The target is a bacteriocin-protection protein, or possibly one domain of it. The site is a helical surface and the loops beside it, and the binder is a nanobody. Every structure and outcome here is a computational prediction, untested by experiment.

Target sequence: MAKKGAVHQLPADLRKALTSSKAVQAAWEDITPLARNEWICWVISAKKVETRSRRIERTRTELMEGMRRPCCWAGCPHR

Starting nanobody: QVQLQESGGGLVQAGGSLRLSCTVSGRTISTSTMGWFRQAAGKGREFVAAMNMRIDITYHTDSVKGRFTISKDSAKNTMYLQMNSLKPEDTAVYYCAHLSPDGYVKKESSYDNWGQGTQVTVSS

The predicted pose of the binder on its target:
Amino acid sequence: MAKKGAVHQLPADLRKALTSSKAVQAAWEDITPLARNEWICWVISAKKVETRSRRIERTRTELMEGMRRPCCWAGCPHR
Amino acid sequence: QVQLQESGGGLVQAGGSLRLSCTVSGRTISTSTMGWFRQAAGKGREFVAAMNMRIDITYHTDSVKGRFTISKDSAKNTMYLQMNSLKPEDTAVYYCAHLSPDGYVKKESSYDNWGQGTQVTVSS
Repeated sequence: MAKKGAVHQLPADLRKALTSSKAVQAAWEDITPLARNEWICWVISAKKVETRSRRIERTRTELMEGMRRPCCWAGCPHR
Repeated sequence: QVQLQESGGGLVQAGGSLRLSCTVSGRTISTSTMGWFRQAAGKGREFVAAMNMRIDITYHTDSVKGRFTISKDSAKNTMYLQMNSLKPEDTAVYYCAHLSPDGYVKKESSYDNWGQGTQVTVSS
């Protein structure tokens, strides 16, 4: 059981959305490393481009609403 | 051991103001998110306002936006809720609470420590 896949790198498209405002970026940097990994895992697990785009936008908006983890998702297998 | 203690509740006429305090011991608030909830008689406890103390982002439920202001005094390890333009529907027991690291700011079950509550009564 290697832990190599337990930490996802921040993909460029998500990074662009997260740096779109200082408030979003501050919220992203404030949540835990585990929570950041869950958001990334949720985004990259999308199989279709439109689903991925939708999840990226939801990451941005839900962070600003005070959500620190993705809502109602079964979870990243790399948790 | 973390303990939270509210104060400042009381009876006030509609249109009046009160300031609630939440003093925290056993943990600094400066790196925490802290929230205010309220519970009217016979109802569930509902979110009012919160502040992420590290990055100074605040959250308010719609019914109090513009009337309630959350603030802090880090030296006293104390959070405040300034309540202006009070209405009878604001009558409730007000609780302060500490958010768990991975919690949702507006969700009651995401808070891991609670104060005992302070009664606010707004007469018409």

Numbering runs sequentially along each chain, without an antibody scheme. The binder's CDR2 loop initially faces target A26, A27, D30, E65 and G66, while CDR3 meets target T32, G66, M67 and R69. Swaps always name binder residues, and the starting design is the first lead.

## Variant 1: T33I

Binder T33, in CDR1, has no steady contact with the target. For T33I, predicted binding is higher, and this becomes the current lead. Isoleucine packs against target R68. Arginine has a hydrocarbon stem beneath its charged tip, which probably suits the larger, nonpolar side chain.

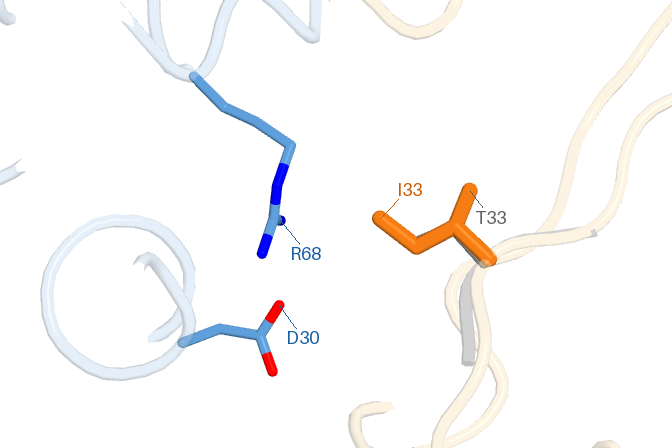
T33I near target D30 and R68, with the old side chain gray, the new one orange and target residues blue. Each close-up shows one of several predicted models, with close polar atoms joined by dashes; the text goes by what most predictions agree on, which may be fewer bonds.

## Variant 2: D102I/Y104H

In CDR3, D102 hydrogen-bonds to target T32, forms a salt bridge with R68 and touches A35 and R69. Binder Y104 rests on target G66 and M67. As a result of D102I/Y104H, predicted affinity is lost, so the lead stands. I102 keeps only target R69, and H104 only M67. Losing the charge pair or shrinking the ring could each be responsible.

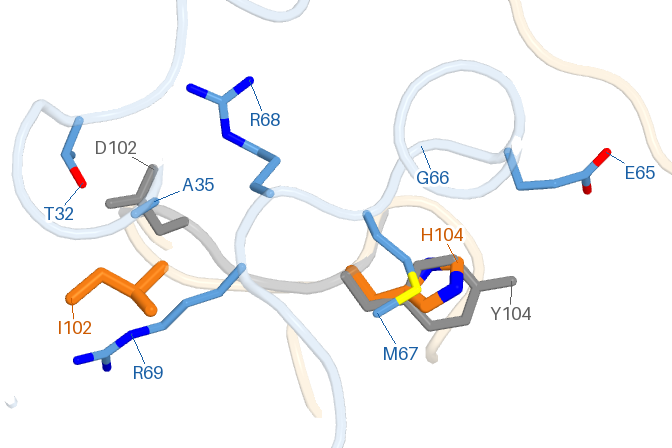
D102I/Y104H with target T32, A35 and E65 through R69.

## Variant 3: N52T/I57F

In CDR2, N52 hydrogen-bonds to target D30, and I57 grazes target A23 and A26. Following N52T/I57F, the complex shows improved predicted binding, and both swaps are carried forward. T52 gives up the hydrogen bond, while F57 packs against target A23, A26 and M64. The ring plausibly covers this nonpolar patch better, though its effect is not isolated.

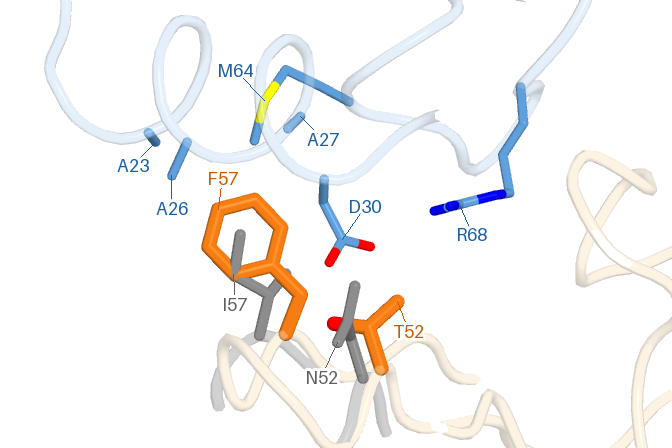
N52T/I57F with target A23, A26, A27, D30, M64 and R68.

## Variant 4: S30D/F57M

Binder S30, in CDR1, makes no lasting contact, while F57 covers target A23, A26 and M64. After S30D/F57M, the binder is expected to hold on about as tightly as the current lead, which stays. The new aspartate also finds no partner. M57 lies against target A23, A27 and M64, suggesting that a flexible nonpolar chain can replace the ring.

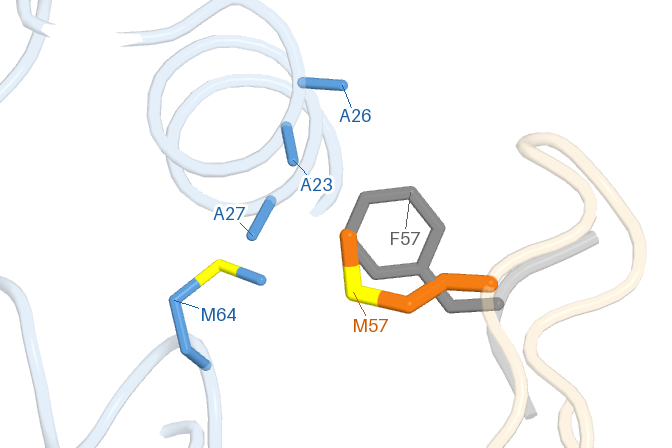
F57M with target A23, A26, A27 and M64.

## Variant 5: R54K/F57I

Binder R54, in CDR2, forms a salt bridge with target D30 and hydrogen-bonds to the E29 backbone, while F57 sits on the nonpolar patch. The predicted effect of R54K/F57I on affinity is detrimental, and neither swap is kept. K54 only brushes target D30, and I57 touches only A27. Lysine keeps the charge but may lack arginine's reach, and lost packing could also contribute.

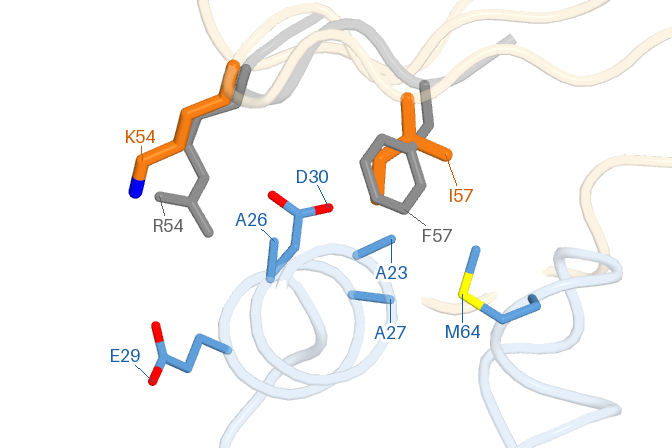
R54K/F57I with target A23, A26, A27, E29, D30 and M64.

## Variant 6: P101Y/Y104F

In CDR3, P101 has no steady partner, and Y104 now leans on target M67. Our model suggests that P101Y/Y104F enhances recognition of the target, making this the current lead.

Y101 makes no steady contact either, but F104 covers target G66 and M67. Binder G103 gains a backbone hydrogen bond with target R68, and D102 packs on target I31 and R68, although binder I55 leaves target A26. Removing either the proline or the hydroxyl may let CDR3 settle closer.

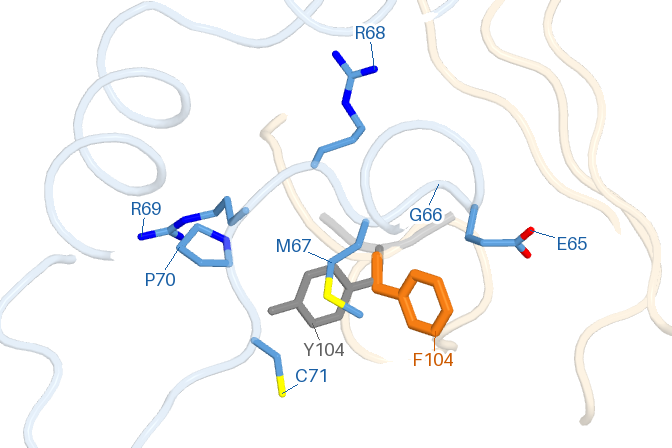
Y104F with target E65 through C71.

## Variant 7: R54G/F57L/F104Y

Binder R54 packs against target D30, F57 against A23, A27 and M64, and F104 against G66 and M67. For R54G/F57L/F104Y, predicted binding is much lower, and the lead is unchanged. G54 loses contact, L57 keeps only target M64, and Y104 retains the ring's partners. Removing the arginine beside an acidic residue is a plausible cause, but the swaps cannot be separated here.

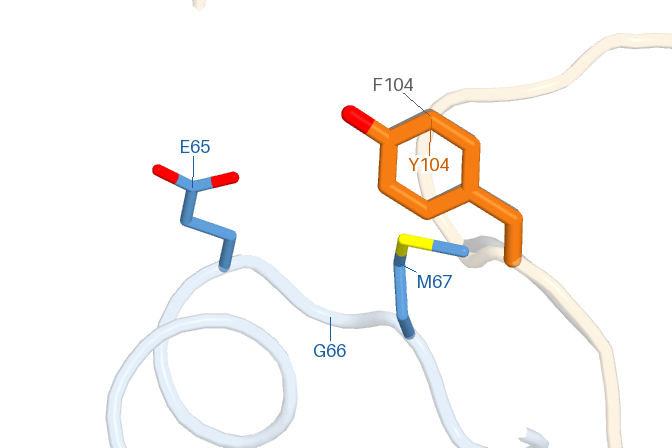
F104Y with target E65, G66 and M67.

## Variant 8: T52N/G103E/D112A

Binder T52 skims target D30 and R68, G103 bonds to the target R68 backbone, and D112, in CDR3, has no steady contact. As a result of T52N/G103E/D112A, predicted affinity is gained, and the variant becomes the current lead.

N52 restores the hydrogen bond to target D30, and E103 pairs its backbone with target R68 and R69. A112 has no partner, but binder K107 now reaches target W73. Against that, binder D102 loses target I31 and its hydrogen bonds to T32, and binder R54 sits near the like-charged target R68. The added bonds probably outweigh these costs, though no single swap can take the credit.

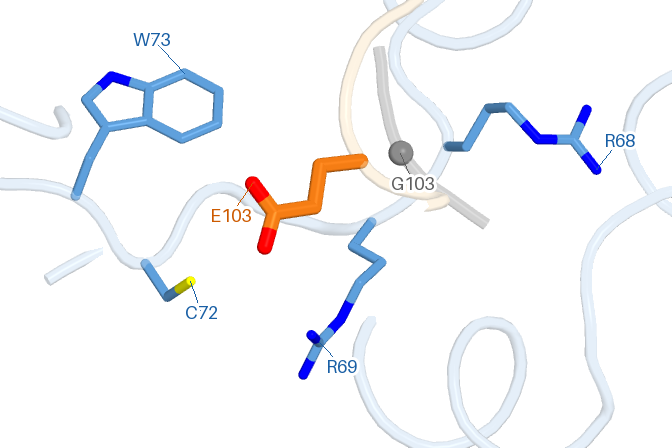
G103E with target R68, R69, C72 and W73.

## Variant 9: Y59I/L99M

Binder Y59, in CDR2, lies across target E65 and G66, and L99, at the start of CDR3, grazes target R68. Following Y59I/L99M, the complex shows impaired predicted binding, so both are dropped. M99 is equally marginal, and I59 keeps only target E65. Binder F57 also loses target A23, and K107 loses W73. A flat ring may suit the exposed backbone at glycine better than a branched chain does.

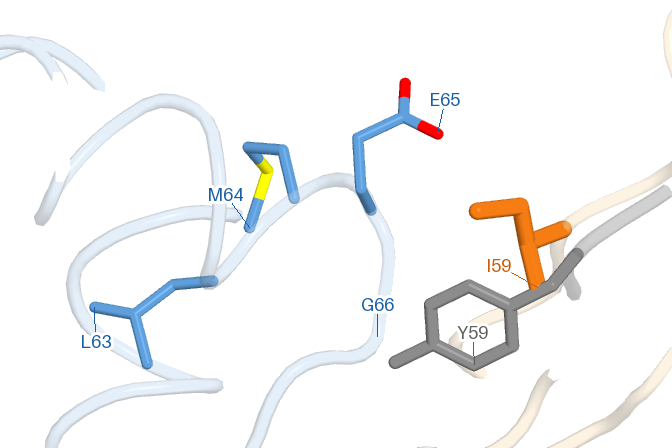
Y59I with target L63 through G66.

## Variant 10: D102Y/V105T

Binder D102 forms a salt bridge with target R68. V105, in CDR3, bonds to the target G66 backbone and packs on G66 and R68. After D102Y/V105T, the binder is expected to hold on far more loosely than the current lead, which stays. No reliable bound arrangement emerges, so new contacts cannot be read. Losing the charge or placing a hydroxyl in a snug nonpolar spot might be responsible.

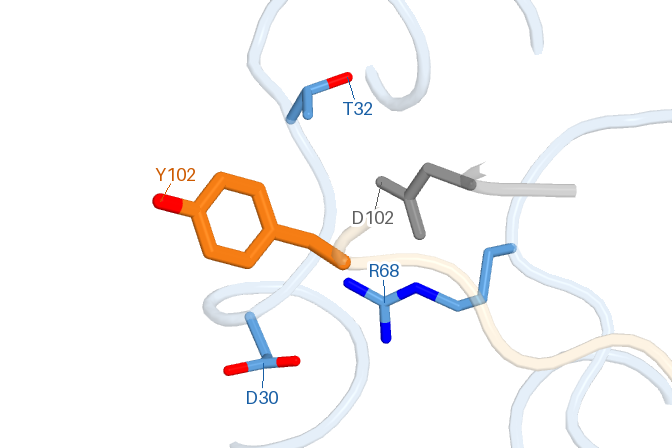
D102Y laid onto the earlier design's pose, with target D30, T32 and R68.

## Variant 11: F57L

Binder F57 touches target A23 and M64. No effect on affinity is expected from F57L, and the lead keeps phenylalanine. L57 retains target M64, which binder Y59 now also touches, while binder K107 leaves target W73. An aromatic ring therefore seems optional at position 57, and this swap alone is unlikely to explain variant 7.

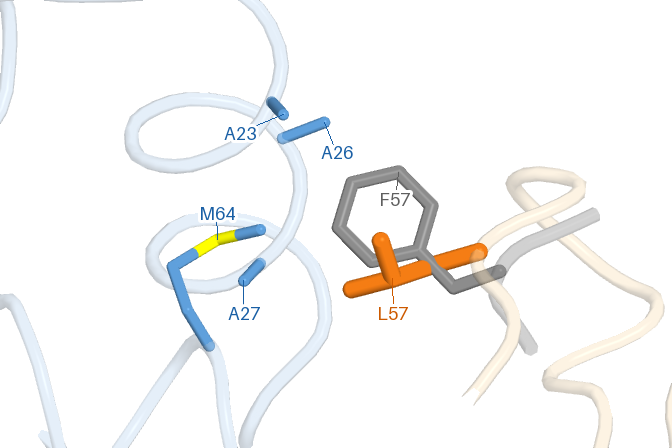
F57L with target A23, A26, A27 and M64.

## Variant 12: R54Y

Binder R54 forms a salt bridge with target D30, close to the positive target R68. Our model suggests that R54Y severely hinders recognition of the target, and it is discarded. The model cannot place this variant with confidence. With lysine and glycine also appearing in poorer variants, arginine's pairing with target D30 seems worth the nearby repulsion.

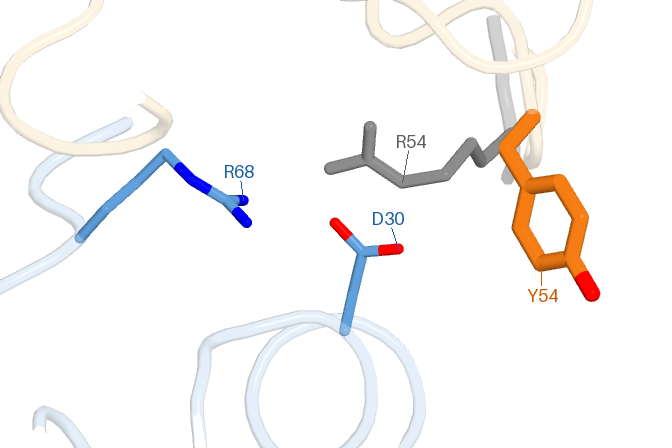
R54Y laid onto the earlier design's pose, with target D30 and R68.

## Variant 13: E103G/F104Y/K107R

Binder E103 bonds to the backbone of target R68 and R69, F104 covers G66, M67 and W73, and K107 also touches W73. For E103G/F104Y/K107R, predicted binding is lower, and the lead stands. G103 loses target R69, Y104 loses W73, and R107 merely brushes C72. Binder D102 regains a hydrogen bond to target T32 but stops packing on R68. A looser grip around the target's tryptophan may underlie the decline.

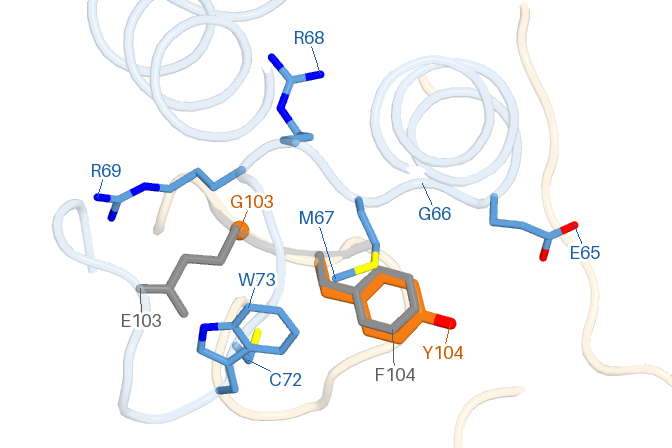
E103G/F104Y with target E65 through R69, C72 and W73.

## Variant 14: F57I/E103G/F104Y

Binder F57 rests on target A23 and M64, while E103 and F104 hold the target loop, including R69 and W73. As a result of F57I/E103G/F104Y, much predicted affinity is lost, and nothing is kept. Contacts from binder 103 to target R69 and from 104 to W73 vanish again, and D102 again bonds to target T32. I57 only grazes its partners, which may explain the steeper fall than in variant 13.

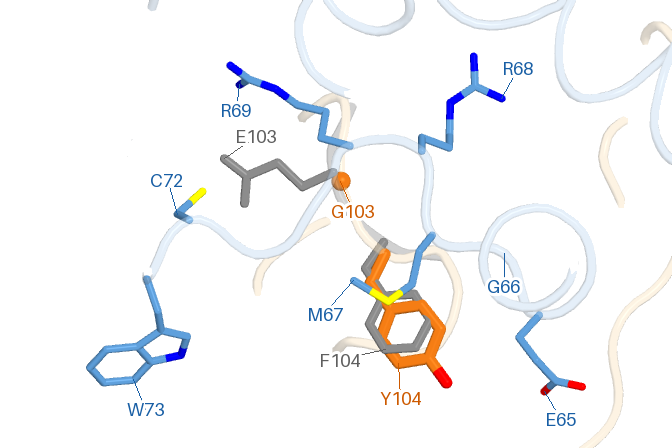
E103G/F104Y with target E65 through R69, C72 and W73.

## Variant 15: I55V/V105H

Binder I55, in CDR2, packs against target D30, and V105 against G66 and R68. Following I55V/V105H, the complex shows severely impaired predicted binding, leaving the lead in place. There is no trustworthy pose to inspect. Histidine may crowd the backbone pairing with target G66, though shortening binder residue 55 could matter too.

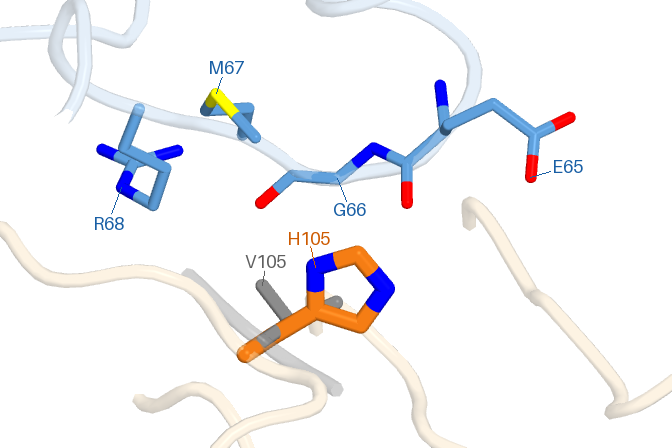
V105H laid onto the earlier design's pose, with target E65 through R68.

## Variant 16: I55W

Binder I55 touches target D30. After I55W, the binder is expected to hold on far more loosely than the current lead, which is retained. W55 packs on target A26 and D30 and hydrogen-bonds to D30. However, binder R54 loses its salt bridge, and F57 leaves target M64. The bulky ring apparently gains its own contacts by displacing more valuable ones.

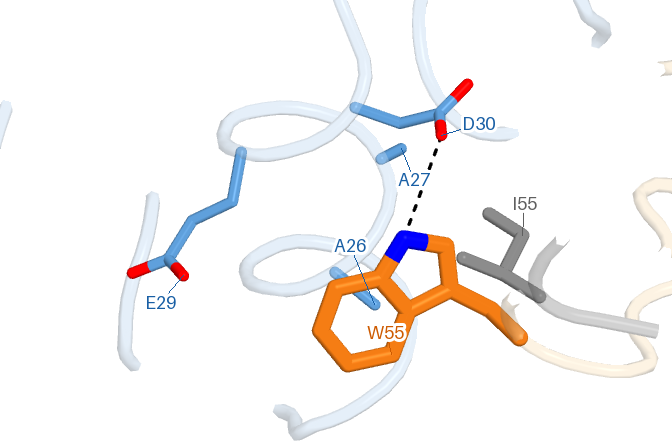
I55W with target A26, A27, E29 and D30.

## Variant 17: Y59V/F104H

Binder Y59 covers target E65 and G66, and F104 covers G66, M67 and W73. The predicted effect of Y59V/F104H on affinity is detrimental, so the lead stays. V59 keeps only target E65. H104 adds a hydrogen bond to the target G66 backbone, but both it and binder K107 lose W73. The new bond probably cannot repay the lost packing.

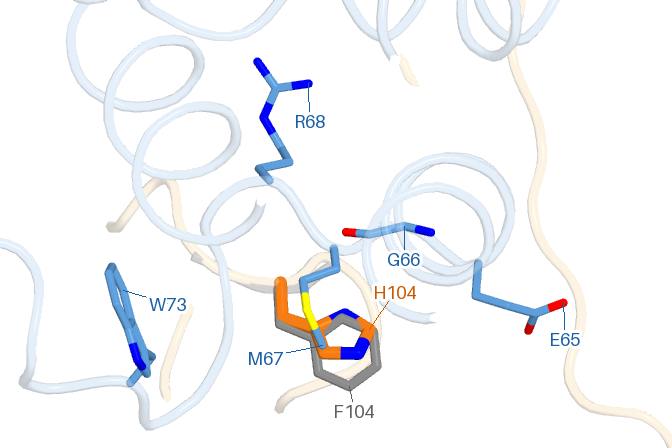
F104H with target E65 through R68 and W73.

## Variant 18: F104L/V105I

Binder F104 spans target G66, M67 and W73, while V105 sits against G66 and R68. Our model suggests that F104L/V105I strongly hinders recognition of the target, and neither swap is kept. I105 preserves valine's contacts, but L104 retains only target M67, and binder K107 loses W73. This points toward the missing ring, although strain from the larger isoleucine remains possible.

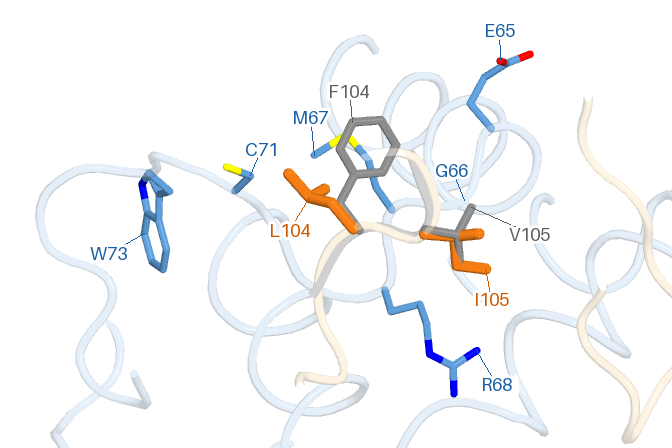
F104L/V105I with target E65 through R68, C71 and W73.

## Variant 19: F57V/E103Y/K106Y

Binder F57 touches target A23 and M64, E103 bonds to the R68 and R69 backbone, and K106, in CDR3, forms a salt bridge with target E65. For F57V/E103Y/K106Y, predicted binding is much lower, and the lead stands.

V57 loses contact, Y103 trades its bond with target R69 for packing, and Y106 replaces the salt bridge with packing on target E65, G66 and M67. Binder F104 also loses target G66, and K107 loses W73. The added aromatic surface seems a poor exchange for these interactions.

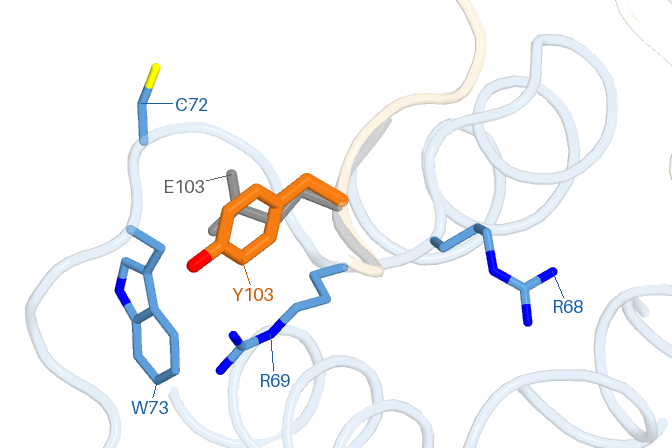
E103Y with target R68, R69, C72 and W73.

## The overall result

The best design is variant 8, predicted to bind far better than the start and with a confidently modelled interface. It carries T33I/I57F/P101Y/G103E/Y104F/D112A, with N52 restored.

Final nanobody: QVQLQESGGGLVQAGGSLRLSCTVSGRTISTSIMGWFRQAAGKGREFVAAMNMRIDFTYHTDSVKGRFTISKDSAKNTMYLQMNSLKPEDTAVYYCAHLSYDEFVKKESSYANWGQGTQVTVSS

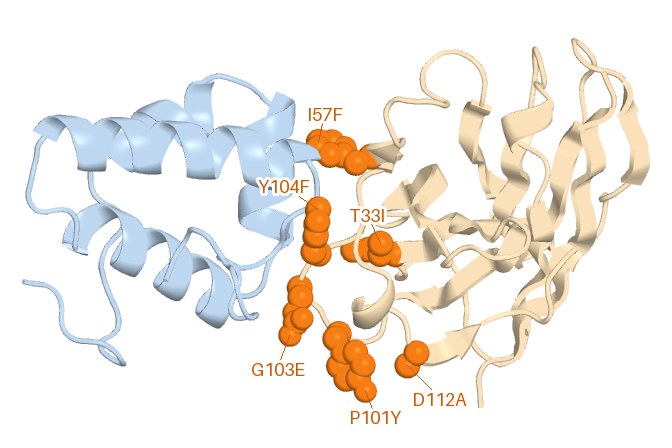
The whole final complex, with the target pale blue, the binder pale orange and side chains that differ from the start as orange spheres.

On the helical surface, the predictions favor binder R54 paired with target D30, beside a modestly sized I55. N52 adds a hydrogen bond, although threonine also appears in an improved variant. Binder position 57 needs a nonpolar side chain that reaches target M64: phenylalanine, leucine and apparently methionine serve, while isoleucine and valine look less suitable.

Along the target loop, the predictions favor backbone pairing from binder E103 and V105, with I33 and an acidic D102 against target R68. They also favor binder Y59 over target E65 and G66, K106 paired with E65, and F104 spanning G66, M67 and W73, with K107 alongside. Many of these preferences rest on combined swaps and remain tentative. The modelled results argue against replacing R54, adding bulk at 55, shrinking the rings at 59 and 104, or giving up a salt bridge for extra packing.